# Designing a minibinder for a Clostridiaceae CoA-binding protein

The target is a CoA-binding protein from Clostridiaceae.

Target sequence: MDDKWYEAEDLMEFKNWVVAGNVMEPYKYAFRIMNALFRNGYNVHGLHPLDIHEDVARNFSEIKDKVDVLNLCVNPERGIEIVKDARAHGVDKVLAQPGARSSEIEEYCRNNGMAYVEGCTLVELGKL

Starting binder: SLIDEFARRFERLKRDEDANGNSFLDVYVDLMRLGVRNRFSPRTRRRHKELAKEMDEVIKEFMD

Every structure and every effect on binding here is a prediction model's best guess, presumably reasonable but never measured.

## Helix 3, the tail and the start of helix 2

What does K49->R, in the binder's helix 3, do for the starting design? The modelled interface is essentially unchanged. Neither lysine nor arginine makes a lasting contact with the target here, and the swap keeps the positive charge. The starting design remains the incumbent, the best so far and the base for the next step.

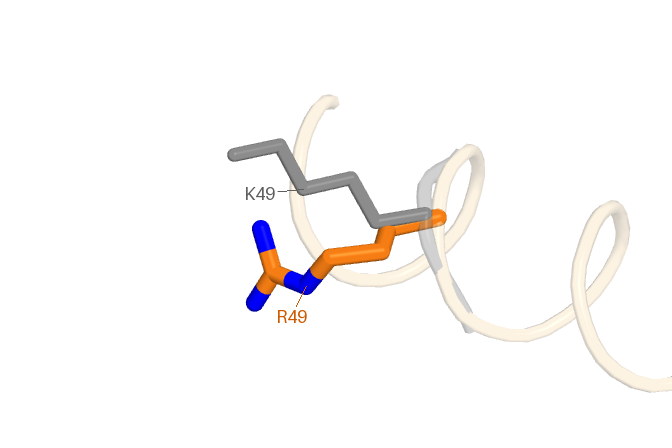
K49->R, with the old side chain in gray and the new in orange; target residues, blue in close-ups, are too distant to appear here. These views use one predicted model apiece and draw its polar contacts as dashes; some don't hold up in repeat predictions, and the text doesn't count them.

How do L25->F in helix 2, D56->H in helix 3 and D64->E at the tip of the tail fare together? The design is predicted to bind more weakly, so all three are dropped. F25 adds target P98 to leucine's contact with target Y29, and E64 keeps the hydrogen bonds to target N22 and N75. H56 still bonds to the backbone of target G99 and now rests against target P98, G99 and R101, while binder I59 loses touch with G99. The ring may crowd its neighbour, or the lost negative charge near R101 may matter.

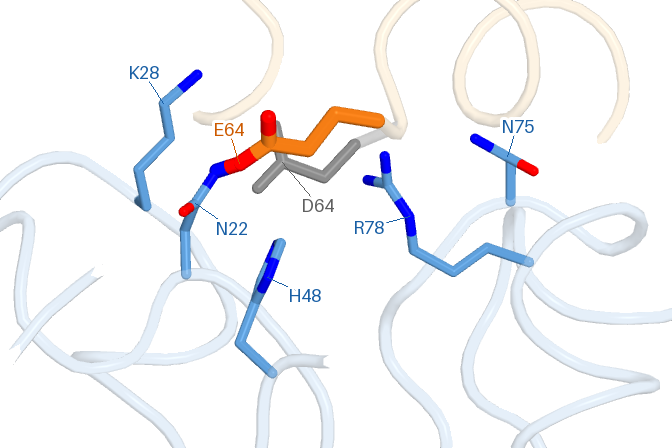
D64->E beside target N22, K28, H48, N75 and R78.

And L25->F on its own? It scores level with the incumbent and is not kept. Where leucine meets only target Y29, the ring also reaches target R32, P98, C120 and L122, so a wider footprint need not mean a better design. This suggests that the previous loss involves D56->H or D64->E, alone or in combination.

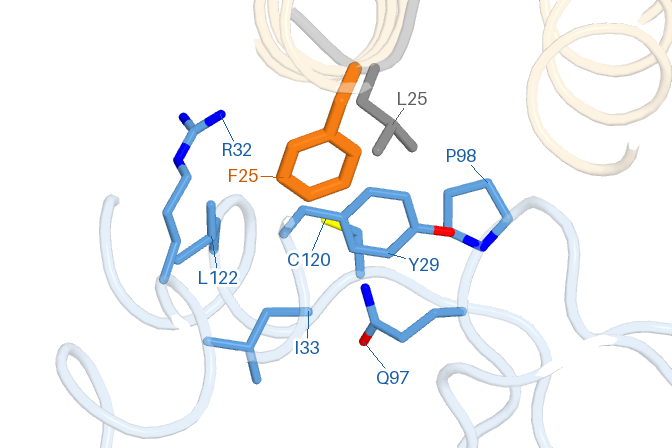
L25->F among target Y29, R32, P98, C120 and L122.

What happens with D26->P in helix 2? The modelled interface deteriorates sharply, and aspartate stays. D26 forms a salt bridge with target R32, which proline only grazes. Binder Y28 also loses its hydrogen bond to target R101, although binder N22 gains contacts along target Y27, K28 and Y29. Proline has neither a charge nor a backbone NH, so both the missing salt bridge and a disturbed helix are plausible causes.

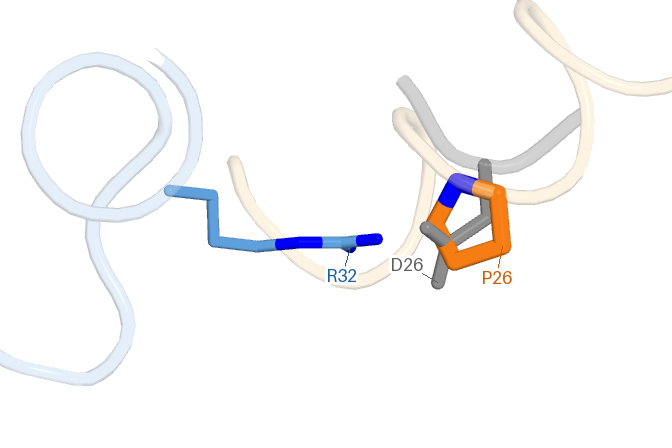
D26->P next to target R32.

## Along helix 2

What comes of combining N22->E, L25->Y and V36->E, all in helix 2? The design is predicted to bind more tightly and becomes the incumbent. Binder position 22 trades a hydrogen bond to the backbone of target Y27 for one to that of Y29, and lies against target Y27 and K28. Y25 keeps leucine's contact with target Y29, adds target P98 and hydrogen-bonds to target Q97, which a phenylalanine side chain cannot do. E36 leans on target K127 as valine does, but adds a salt bridge. Each mutation makes chemical sense, though this step cannot divide the credit.

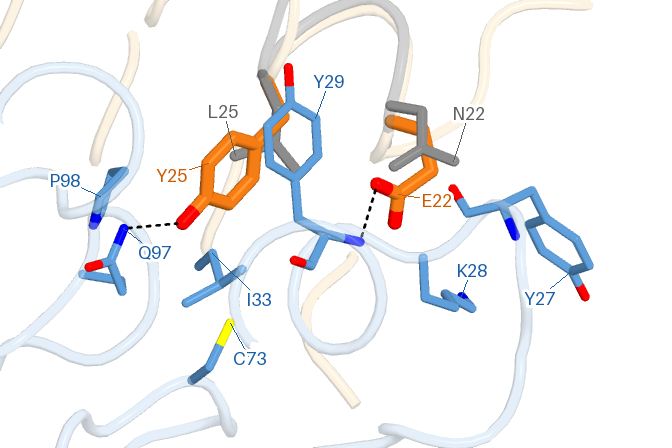
L25->Y and N22->E with target Y27, K28, Y29, Q97 and P98.

Does L34->F, also in helix 2, make a difference? The modelled interface improves, and the mutation is carried forward. The contacts do not explain why: neither side chain stays in touch with the target, and the only new feature is binder E36 coming close to target E124, a pairing of like charges. The ring might help the binder's own packing, but that is conjecture.

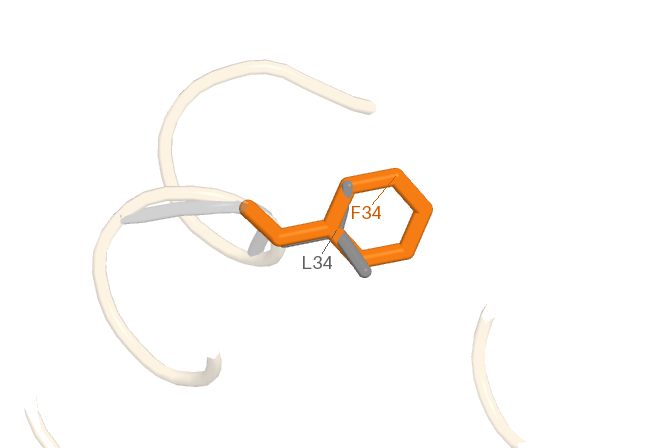
L34->F, with no target residue near enough to be drawn.

## The patch around target G99

What is the effect of I59->V in helix 3? It is predicted to destabilize the complex, so isoleucine stays. I59 covers both P98 and G99 of the target, whereas valine, one carbon smaller, reaches only G99. The extra carbon appears to supply useful hydrophobic contact with the proline ring.

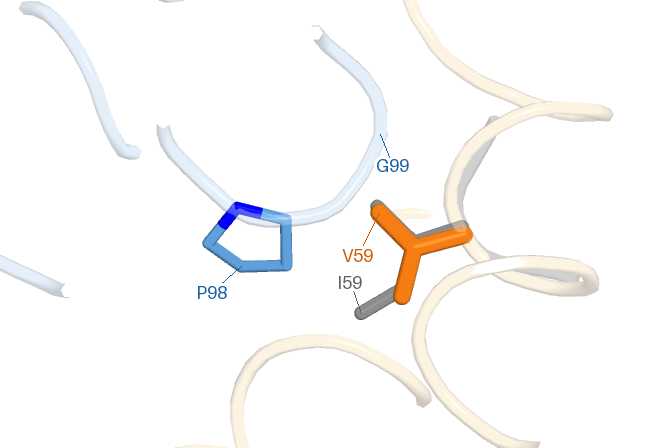
I59->V facing target P98 and G99.

How does the tail respond to M63->F? This design is far less likely to bind, by the model, and is set aside. Methionine nestles among target C73, V74, N75 and G99. Phenylalanine touches the same residues plus target A100, but binder D64 stops packing against target N22, and binder D26 loses a hydrogen bond to target Y29. A rigid ring may be unable to fill the space of a flexible chain without shifting the binder.

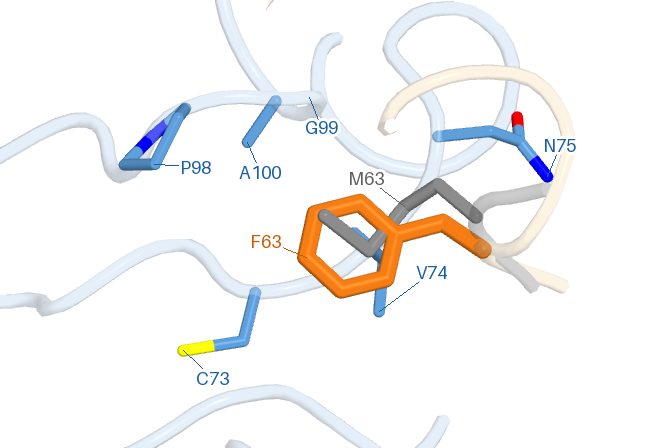
M63->F among target C73, V74, N75, P98, G99 and A100.

## The rim of the interface and beyond

What about S23->D and R33->Q in helix 2, with N38->T in the following loop? Predicted binding is about the same, and the incumbent stands. R33 hydrogen-bonds to the backbone of target L122, while Q33 sits against target V123 instead. Binder positions 23 and 38 have no consistent partner on the target before or after. The arginine's bond seems dispensable, unless the other mutations mask its loss.

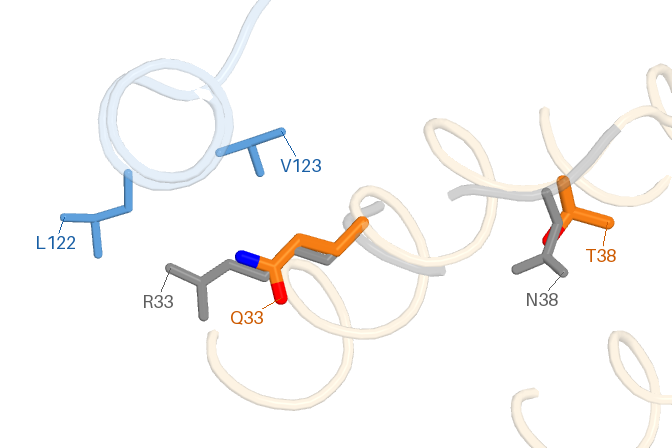
R33->Q and N38->T, shown with target L122 and V123.

How does K49->R behave in the present incumbent? Once again it scores neither above nor below, and lysine is retained. This helix 3 position still makes no regular contact with the target, whichever side chain it carries.

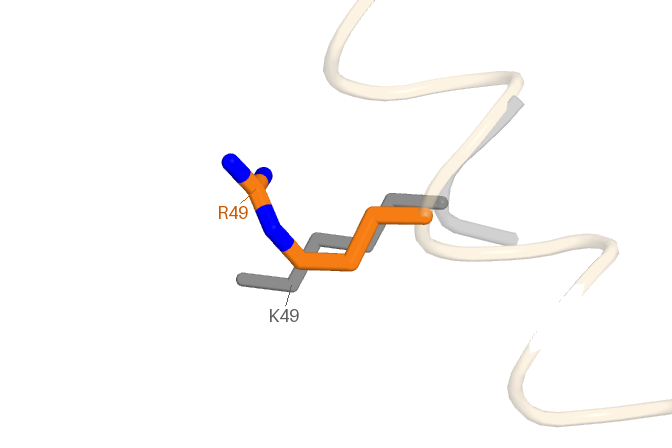
K49->R, with no target residue within drawing range.

## The face over target Y29 and P98

Where do Y28->L and V29->T in helix 2, plus D56->L in helix 3, leave the design? It scores far below the incumbent and is discarded. The model cannot place it reliably, so only the old contacts offer clues. Binder Y28 lies against target P98 and C120 and hydrogen-bonds to target R101. Binder D56 forms a salt bridge with that same arginine and bonds to the backbone of target G99, while binder V29 touches target Y29. The leucines deprive R101 of both these polar partners, which probably contributes.

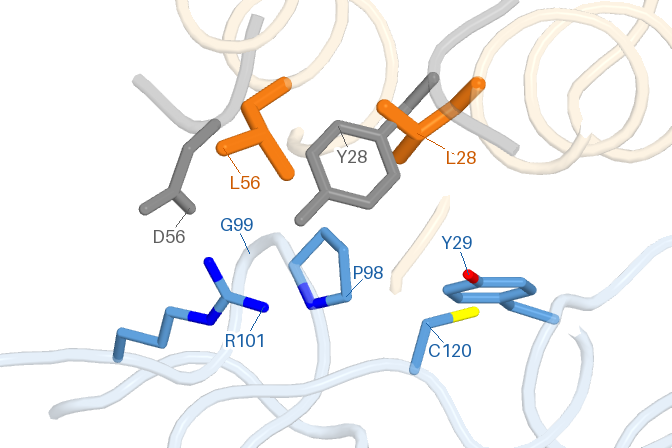
D56->L and Y28->L with target Y29, P98, G99, R101 and C120.

What follows from E22->A, D26->E and V29->A, on successive turns of helix 2? They are predicted to destabilize the complex greatly, and none is kept. E22 runs along target Y27, K28 and Y29, whereas A22 makes a backbone hydrogen bond with Y27 and touches target R32. E26 preserves the salt bridge to R32 but gives up aspartate's hydrogen bond and packing with target Y29. A29 leaves that tyrosine too, merely brushing target C120 and V123. Binder N20 and Y25 gain contacts, and binder K60 loses its bond to the backbone of target R101. All three mutated positions let go of target Y29, a likely source of the damage.

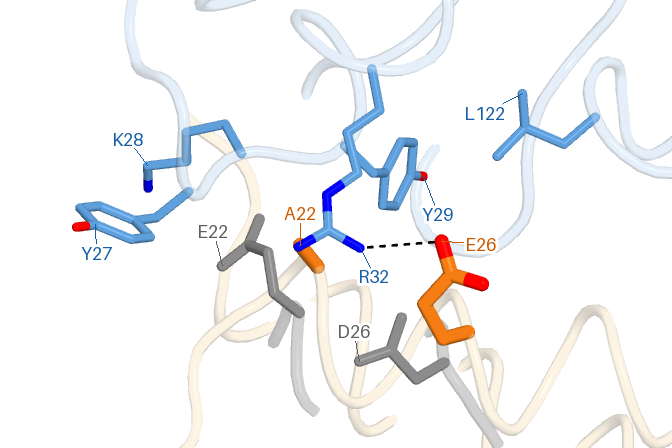
E22->A and D26->E near target Y27, K28, Y29, R32 and L122.

Suppose Y25->I in helix 2 joins D56->K in helix 3 and M63->S in the tail? By the model, binding becomes much less likely, and the incumbent stays. No trustworthy arrangement emerges, so chemistry is the only guide. Isoleucine cannot reproduce Y25's hydrogen bond to target Q97, lysine puts a positive charge where D56 pairs with target R101, and serine is probably too short to fill methionine's place by target C73 and V74. Any or all could be responsible.

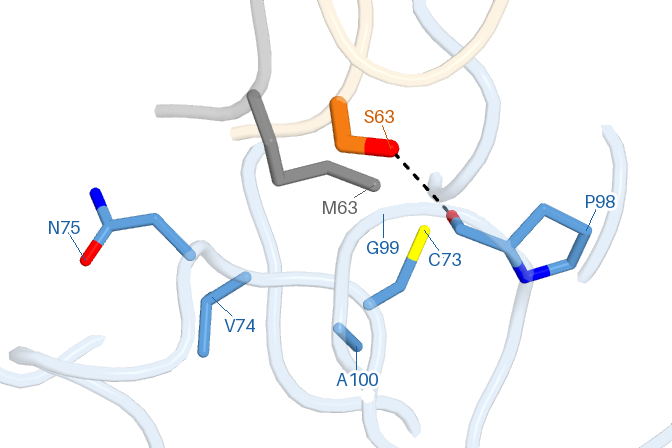
M63->S with target C73, V74, N75, P98, G99 and A100.

How about Y25->L and M32->Y in helix 2, with I59->W in helix 3? This set scores far below the incumbent and is dropped, with the binder's placement left uncertain. Leucine lacks the hydroxyl that Y25 can offer target Q97. M32 only skims target V123, I59 fits against target P98 and G99, and both become bulky aromatics. Crowding is a reasonable suspicion, but there are no dependable new contacts to confirm it.

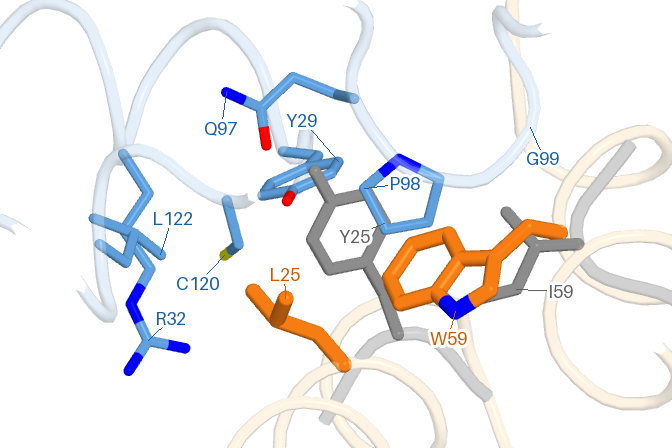
Y25->L and I59->W with target Y29, Q97, P98, G99 and C120.

## Both ends of helix 2, and the tail

What do E22->T, R33->A and E36->M do along helix 2? The design is predicted to bind much more weakly and goes no further. T22 bonds to the backbone of target Y27 but loses glutamate's packing along target Y27, K28 and Y29. A33 drops the bond to target L122. M36 touches target V123 and K127, escaping the like charge of target E124 at the price of the K127 salt bridge. Binder Y25 also switches its hydrogen bond from target Q97 to the P98 backbone, and binder D26 loses its bond to target Y29. The glutamates may help hold the helix in position, though neither is tested alone.

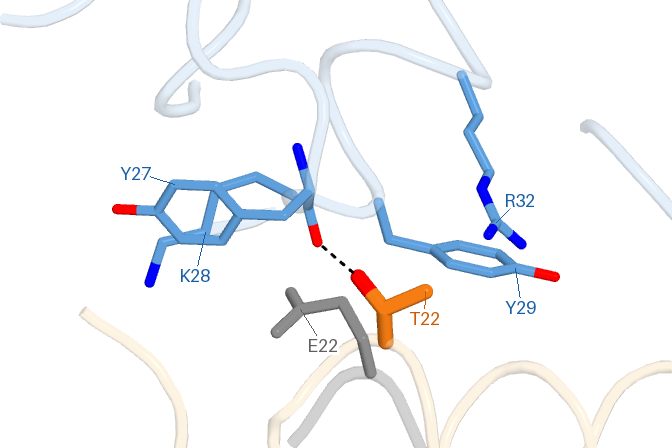
E22->T beside target Y27, K28, Y29 and R32.

What if Y25->W and R33->I in helix 2 accompany M63->Y in the tail? The modelled interface deteriorates badly, leaving the incumbent in place. W25 spreads over target Y29, I33, Q97, P98 and C120 but makes no hydrogen bond to Q97. Binder I33 touches target V123 instead of bonding to L122. Y63 keeps methionine's neighbours, adds target P98 and A100, and bonds to the P98 backbone. Meanwhile binder Y28 loses its bond to target R101, and binder V29 and E36 stop packing against target Y29 and K127, respectively. As with M63->F, large rings seem to gain local contact at a cost elsewhere.

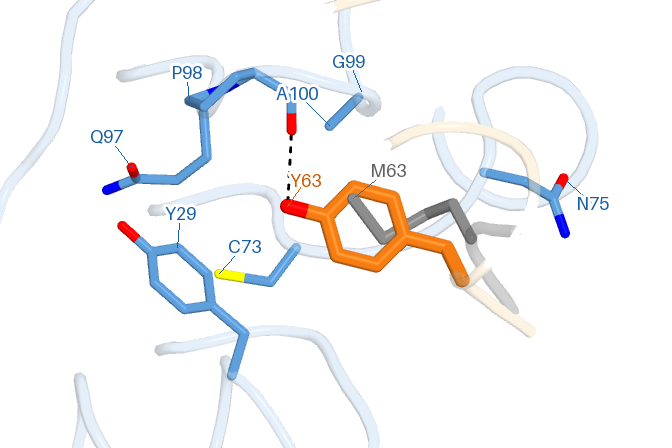
M63->Y among target C73, N75, Q97, P98, G99 and A100.

## Positions off and on the contact face

How does the design fare with S23->D in helix 2 and R47->E and E50->R in helix 3? The trio is predicted to stabilize the complex, and all three enter the incumbent. None of these positions holds a contact with the target before or after, so direct contacts offer no explanation. Rearranged charges might favor the binder's fold or its long-range attraction to the target. S23->D also appears in an earlier, neutral step, and no single mutation can be credited.

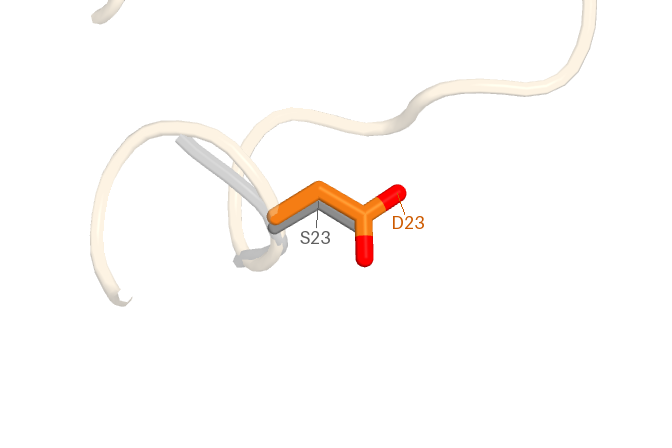
S23->D, with no target residue close enough to show.

What results from E22->Q and Y25->I in helix 2, with K60->V in helix 3? Predicted binding weakens, and the mutations are not kept. Q22 bonds to the backbone of target Y29 but lacks the packing and the salt bridge that E22 now has with target K28. I25 retains target Y29 while losing target P98 and Q97. V60 touches only target G99, without lysine's reach to target P76 or its bond to the R101 backbone. Binder D26 loses its bond to target Y29, and binder V29 its packing there. The cost may be shared among these losses.

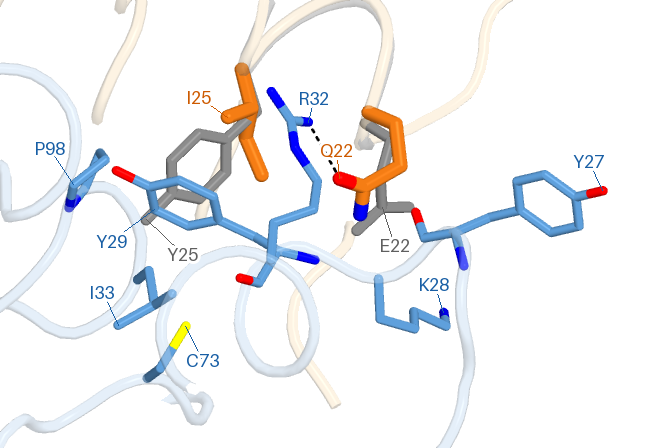
E22->Q and Y25->I with target Y27, K28, Y29, R32 and P98.

## The whole interface

The best design carries N22->E, S23->D, L25->Y, L34->F, V36->E, R47->E and E50->R. It scores far above the starting design, and the model is confident about its interface.

Final binder: SLIDEFARRFERLKRDEDANGEDFYDVYVDLMRFGERNRFSPRTRREHKRLAKEMDEVIKEFMD

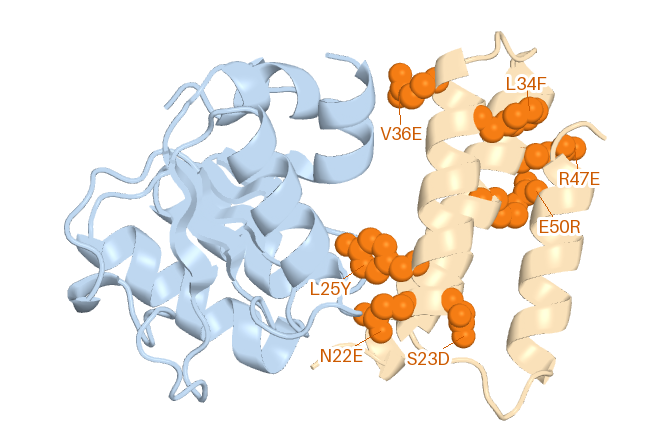
The final complex, with the target in pale blue, the binder in pale orange and side chains that differ from the start as orange spheres.

On helix 2, the predictions favor acidic side chains opposite the target's basic ones: binder E22 at target K28, D26 at R32 and E36 at K127. Between them they favor tyrosines that both pack and hydrogen-bond, with binder Y25 and Y28 resting on target P98 and bonding to target Q97 and R101, respectively. Binder E22, Y25, D26 and the small hydrophobic V29 together surround target Y29.

Around target G99, the favored binder has an aspartate at 56 to pair with target R101, an isoleucine at 59 to reach target P98, a long lysine at 60 and a flexible methionine at 63, with D64 hydrogen-bonding to target N22 and N75. Single mutations support D26, I59 and M63, while the other preferences rest on combined steps and modelled contacts.

The predictions disfavor proline at binder position 26, a shorter side chain at 59, aromatic rings at 63, and combinations that strip partners from target Y29, Q97 or R101. They do not reward extra contact for its own sake, yet they can reward mutations that make no steady contact with the target, as L34->F shows.